Designing a minibinder for a Toprim domain-containing protein

How can a small protein cover an oily patch while accommodating the charges around it? That is the problem posed by this Toprim domain-containing protein from the TACK group, where exposed aromatic and aliphatic side chains lie among glutamates and lysines. All structures and binding effects described here are computed, and none has been measured.

The target sequence, possibly one domain of the protein: MKISRKVLERRLEIEEILKTLDENVDLIIVEGKRDREVLMKLGCKSQIIAIGEMHKPLFEIVEEIKEKCRGFRVVVLMDFDEEGEKLNKKIEMLLEGYGLTIEKTLKNKLRKAMFEEDRRRIEELSGILEEEF

The starting 83-residue binder: SQEELNKELVTSLRIAILLGKLQIADGEKEMDEATMKAIMKHFKKRAKKVDSDLAKKVEAALEKLEGSNDMDLLVKEFTKALQ

Predicted complex (target, then binder):
Amino acid sequence: MKISRKVLERRLEIEEILKTLDENVDLIIVEGKRDREVLMKLGCKSQIIAIGEMHKPLFEIVEEIKEKCRGFRVVVLMDFDEEGEKLNKKIEMLLEGYGLTIEKTLKNKLRKAMFEEDRRRIEELSGILEEEF
Amino acid sequence: SQEELNKELVTSLRIAILLGKLQIADGEKEMDEATMKAIMKHFKKRAKKVDSDLAKKVEAALEKLEGSNDMDLLVKEFTKALQ
Repeated sequence: MKISRKVLERRLEIEEILKTLDENVDLIIVEGKRDREVLMKLGCKSQIIAIGEMHKPLFEIVEEIKEKCRGFRVVVLMDFDEEGEKLNKKIEMLLEGYGLTIEKTLKNKLRKAMFEEDRRRIEELSGILEEEF
Repeated sequence: SQEELNKELVTSLRIAILLGKLQIADGEKEMDEATMKAIMKHFKKRAKKVDSDLAKKVEAALEKLEGSNDMDLLVKEFTKALQ
């Protein structure tokens, strides 16, 4: 199947957003292991923490990040569905309460670009890795 | 130092209060048991290391919260400890 110019441009936009995000943060927080794996395959080199892998309540996770990642610039990339957005905001507010810098502009650009591809979860970006090229 | 430990205790209390308030705003009345247990364990450990009026108030709050998952009670008692 031939990829339309619009679809190709959208996928390149997502890759560029991820590259810029990776260059501008020290830590990426995602929901699950598969989200981390997809971001790594897409070339992200920043430290990536998957909440679901920690097997700890959110309070402990935030405390651990505050202790180990002082001064870090952080982006929080939960699923972009209703429940994921609530969790995302909660994590961002708690980390900001500890004084960490939270990147939000590039996250919002990523959300918009993913919505145009009808995608809500970071792990769904695996479609960019498919042989459709 | 005792001053630094007390300052960390204040900050942790404010974050626990914020978590409680955010969950109340989402329409939840109870903290999940794992999170409540983590909060109790965390503050028991930190308060033990600090010799201050705040640490004593935190210990008193923890006694009132023992066995409870009530987010309103958590927010109330931790807020009182900071006053």

The binder's first helix lies across target Phe59, Lys90, Met93, Leu94, Gly97 and Tyr98. Its second meets Pro57, Phe59, Glu60, Glu63 and Glu67. Throughout, residues numbered below 50 are the binder's and those above are the target's. Each design is compared with the baseline, the best design so far.

1. What does L18I/T35V do to the starting binder? Computed binding goes down sharply, and no reliable pose emerges. Leu18 in the first helix rests on Met93 and Leu94, while Thr35 in the second only grazes Pro57 and Phe59. Isoleucine's branch near the backbone may fit poorly, but neither edit is tested alone.

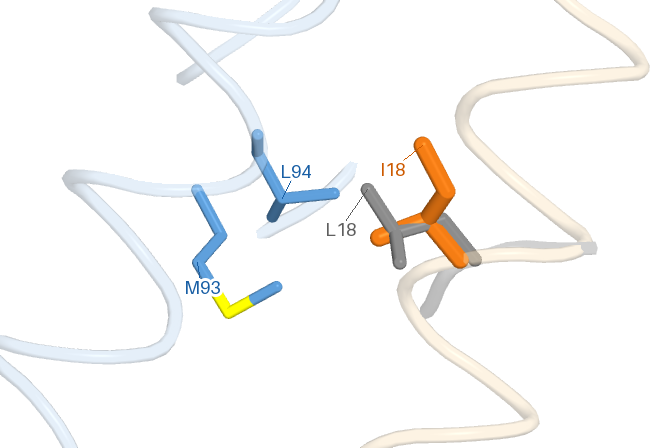
L18I beside target Met93 and Leu94, with the old side chain gray, the new one orange and target residues blue. These views use one predicted model apiece and draw its polar contacts as dashes; the description keeps to bonds found in a majority of the models.

2. How does L22Q, in the first helix, fare? It ranks lower. Leu22 lies against Lys90 and Met93, whereas glutamine keeps only Met93. A polar amide probably suits the lysine's hydrocarbon stem less well than leucine does.

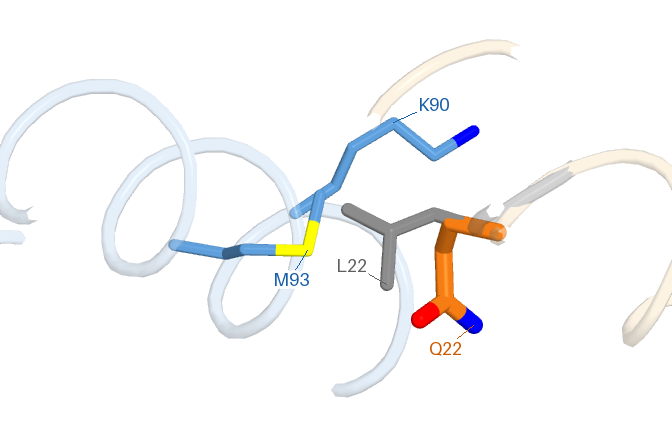
L22Q with target Lys90 and Met93.

3. What follows from T11Q, earlier in that helix? The modelled interface improves, and Gln11 joins the baseline. Both side chains lean on Tyr98, but Ile15 now also reaches Phe59, suggesting that the helix settles slightly differently.

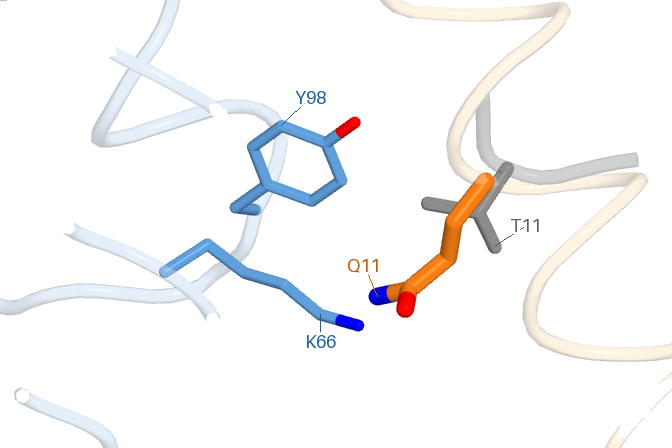
T11Q with target Lys66 and Tyr98.

4. What about Q11G/A16V/Q23M/A34R? The design ranks far lower and has no trustworthy placement. Glycine removes the side chain touching Tyr98 and can weaken a helix. The other edits alter marginal contacts with Phe59, Lys90 and Pro57, so the cause stays uncertain.

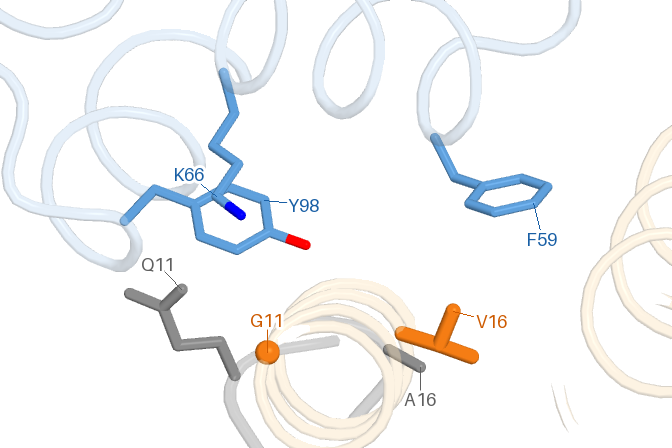
Q11G/A16V with target Phe59, Lys66 and Tyr98.

5. How does Q11F compare? It is predicted to destabilize the complex greatly. Phenylalanine still touches Tyr98, so the contacts do not explain the drop. A rigid ring may adapt to this spot less readily than glutamine.

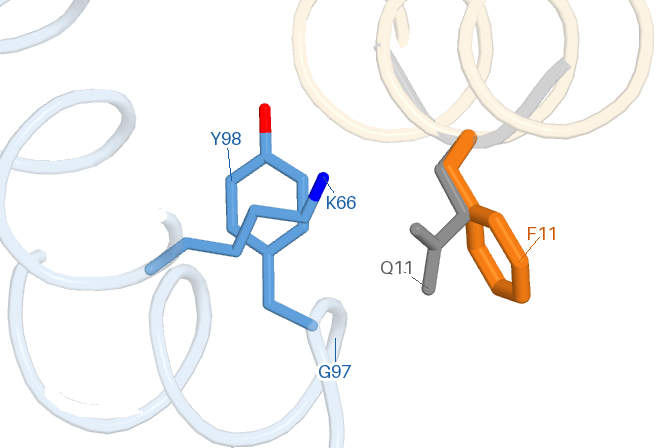
Q11F with target Lys66, Gly97 and Tyr98.

6. What is the effect of Q11M/A34P/I39L/R46H? Computed binding goes down. Met11 keeps Tyr98, Leu39 keeps Phe59 and Pro34 remains peripheral. In the second helix, however, the shorter, mostly neutral His46 loses arginine's salt bridge to Glu67, and His42 leaves Glu63. These losses are plausible causes, though not isolated.

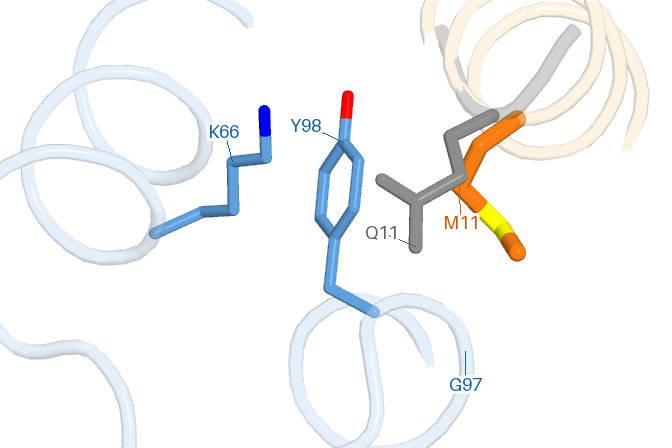
Q11M with target Lys66, Gly97 and Tyr98.

7. What does A16F do in the first helix? It is expected to hurt badly, leaving no dependable pose. Ala16 only brushes Phe59, and a large ring may not fit among its present neighbors.

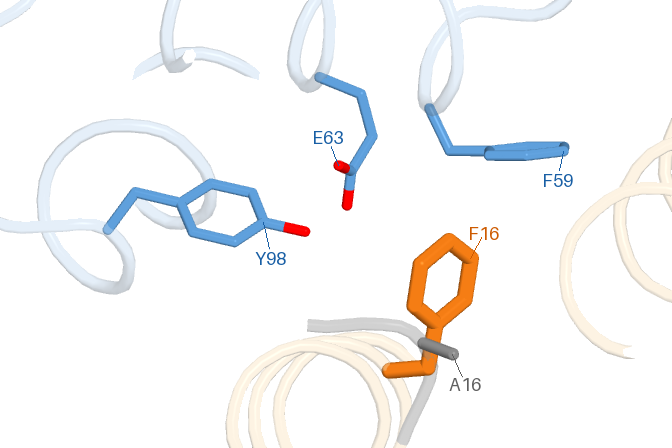
A16F with target Phe59, Glu63 and Tyr98.

8. And A16F/H42I together? This design also ranks far lower, with its placement uncertain. His42 sits against Phe59 and Glu63, and replacing it with isoleucine is not enough to offset Phe16 here.

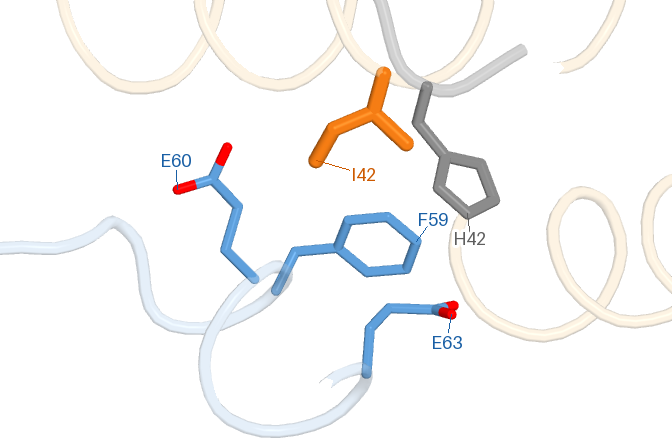
H42I with target Phe59, Glu60 and Glu63.

9. Where does E8D/L18Y/L22Y/R46L land? It ranks far below the baseline, without a credible binding mode. Bulky tyrosines replace the leucines around Met93, Leu46 cannot pair with Glu67, and Asp8 shortens a side chain that skims Lys66. Crowding and lost charge could both contribute.

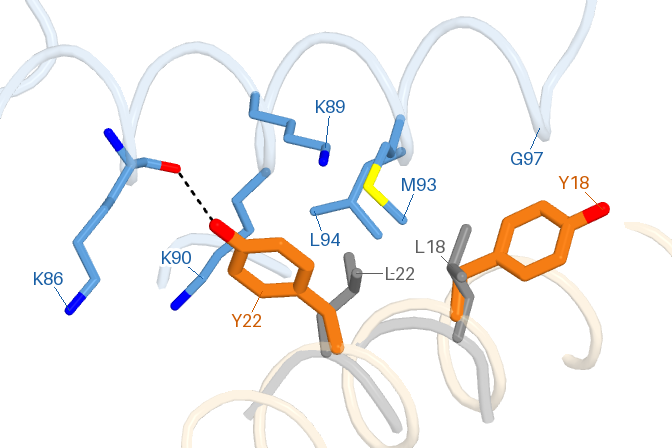
L18Y/L22Y with target Lys90, Met93, Leu94 and nearby residues.

10. What comes of E8I/L19F/L22F/T35Q? Computed binding falls steeply, and the pose is unresolved. Rings replace Leu19, which touches Phe59 and Leu94, and Leu22, which touches Lys90 and Met93. They may crowd each other one turn apart, although the peripheral edits at 8 and 35 cannot be excluded.

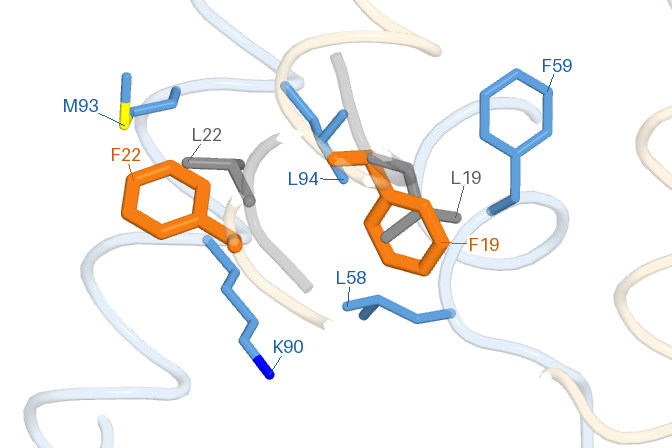
L19F/L22F with target Leu58, Phe59, Lys90, Met93 and Leu94.

11. What does L19V do alone? The modelled interface deteriorates. Valine retains Phe59 and Leu94 as partners, but its smaller side chain probably fills the space between them less completely.

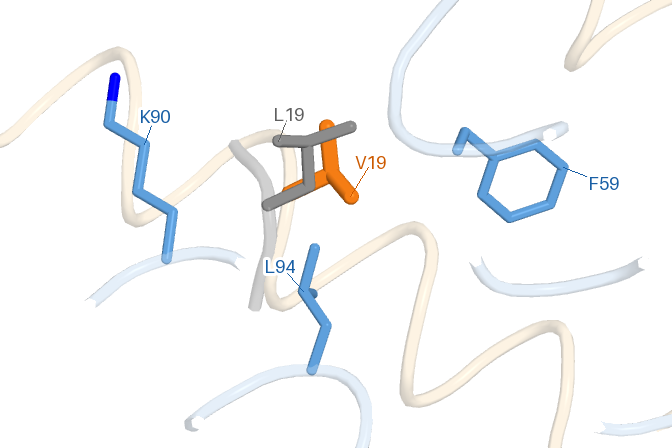
L19V with target Phe59, Lys90 and Leu94.

12. How does I15V/G20A, within the first helix, perform? Computed binding goes up substantially, and both edits enter the baseline. Val15 keeps Leu94, Gly97 and Tyr98 but gives up Phe59, and Asp26 loses its salt bridge to Lys90. Position 20 has no lasting target contact before or after. The contacts therefore leave the gain unexplained. Valine may fit more comfortably and alanine may steady the helix, but their contributions cannot be separated.

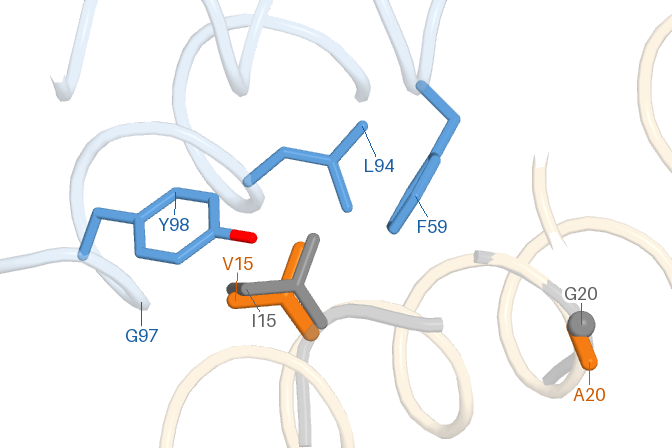
I15V/G20A with target Phe59, Leu94, Gly97 and Tyr98.

13. What happens with L22V/I39L? The pair is predicted to destabilize the complex. The shorter Val22 keeps Met93 but misses Lys90, echoing Gln22. Leu39 still meets Phe59, while Leu19 loses it. A new hydrogen bond from Gln23 to Lys90 apparently does not compensate.

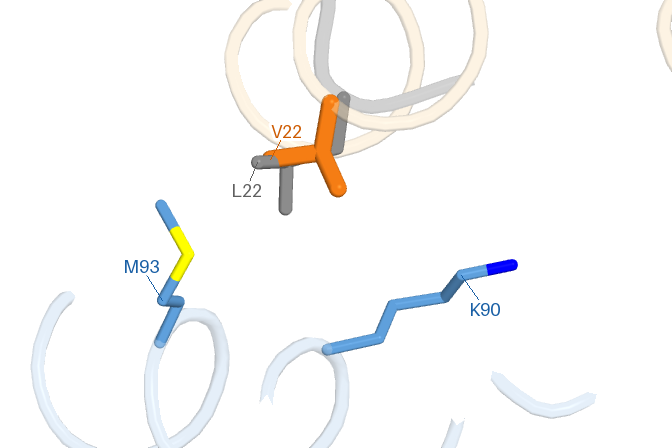
L22V with target Lys90 and Met93.

14. How about L22I/A34V? Computed binding is essentially unchanged, so the baseline stays. Ile22 preserves contact with both Lys90 and Met93, and Gln23 hydrogen-bonds to Lys90. Val34 and Thr35 settle onto Pro57 as Ala38 leaves it, a reshuffling with no evident net benefit.

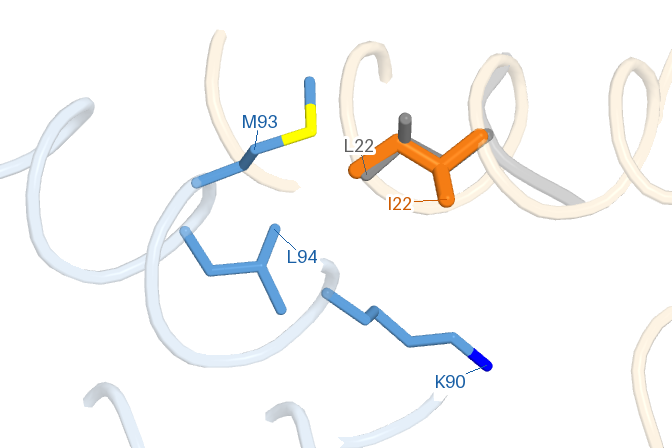
L22I with target Lys90, Met93 and Leu94.

15. What does A16F do now that Val15 and Ala20 are present? The modelled interface deteriorates severely. Phe16 does lie against Phe59, but Ile39 loses its hold there, suggesting that the ring displaces an existing contact.

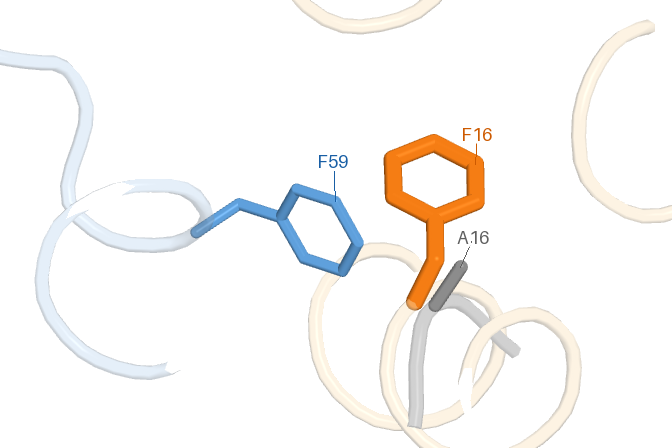
A16F with target Phe59.

16. What results from A34Q/A38M/H42N/R46Y in the second helix? The set is expected to hurt considerably. Tyr46 forfeits arginine's salt bridges to Glu63 and Glu67, Asn42 loses Glu63, and Met38 loses Pro57, which Gln34 only skirts. Phe43 also leaves Phe59, and Leu19 leaves Lys90. These losses seem to outweigh a hydrogen bond gained between Gln11 and the Gly97 backbone.

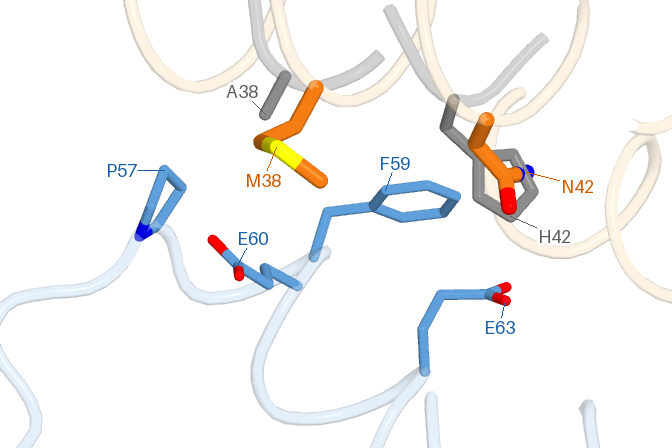
A38M/H42N with target Pro57, Phe59, Glu60 and Glu63.

17. Where does Q11R/V15N stand? It ranks lower. Arg11 preserves glutamine's contact with Tyr98 and its hydrogen bond to that residue's backbone. Asn15 bonds to the Leu94 backbone but loses valine's contact with Gly97. Burying an amide on this oily surface may cost more than the bond repays, though arginine could share the blame.

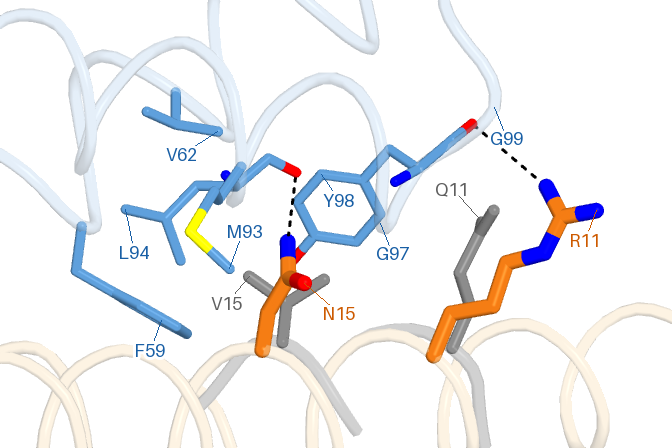
Q11R/V15N with target Leu94, Gly97, Tyr98 and nearby residues.

18. What does A16F/L19F/H42I/R46K do? It is predicted to stabilize the complex, and all four edits are kept. Phe16 meets Phe59, this time without dislodging Ile39, and Phe19 retains Phe59, Lys90 and Leu94. Ile42 adds Glu60 to histidine's partners, Phe59 and Glu63. Lys46 maintains the salt bridges to Glu63 and Glu67, still near the like-charged Lys66. Lys90 gains a hydrogen bond from Gln23 and a salt bridge from Asp26, while Ser12 loses a hydrogen bond to Tyr98 and Ala38 leaves Pro57. Since Phe16 alone ranks far lower on the same baseline, its effect seems to depend on the accompanying edits.

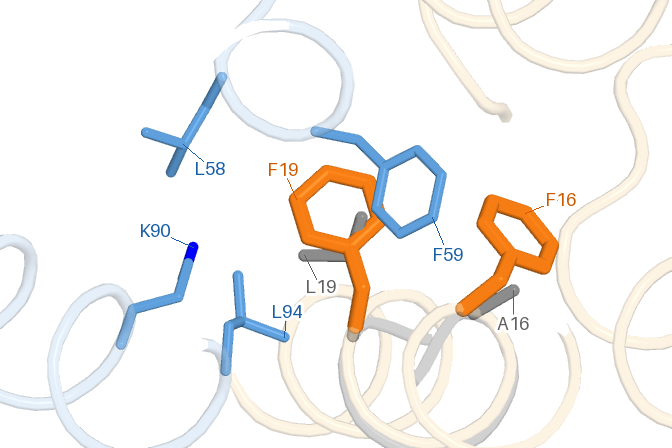
A16F/L19F with target Leu58, Phe59, Lys90 and Leu94.

Design 18 is the best overall. It carries T11Q/I15V/A16F/L19F/G20A/H42I/R46K, ranks far higher than the start and has a confidently predicted interface.

Its sequence: SQEELNKELVQSLRVFILFAKLQIADGEKEMDEATMKAIMKIFKKKAKKVDSDLAKKVEAALEKLEGSNDMDLLVKEFTKALQ

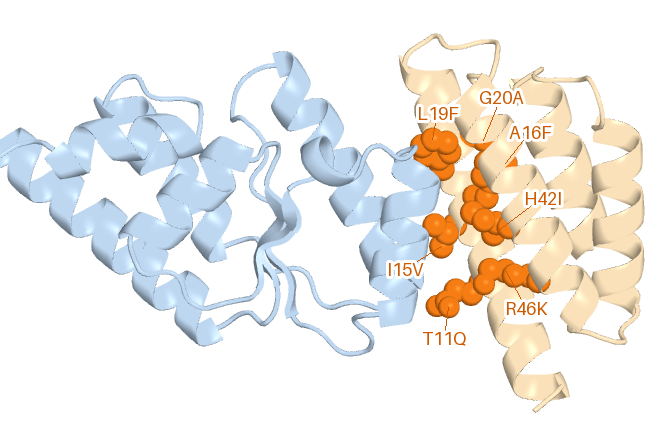
The final complex, with the target pale blue, the binder pale orange and side chains that differ from the start as orange spheres.

What does this target want from a binder? The predictions favor a fitted nonpolar cluster around Phe59, supplied by Phe16, Phe19, Ile39, Ile42 and Phe43, with the rings at 16 and 19 succeeding only as part of a combined change. Along Met93, Leu94, Gly97 and Tyr98, they favor aliphatic side chains: valine at 15, together with alanine at 20, leucine at 18, and leucine or isoleucine at 22, long enough to reach Lys90.

At the polar rim, the preferred design places Gln11 against Tyr98, Ser12 by Glu63, and Gln23 and Asp26 by Lys90. It also keeps a long, positive side chain at 46 for Glu63 and Glu67.

The predictions argue against phenylalanine at 11, phenylalanine added alone at 16, valine at 19 and glutamine at 22. With less certainty, because other edits come along, they also discourage rings at 18 or 22, a polar residue at 15 and loss of the charge at 46.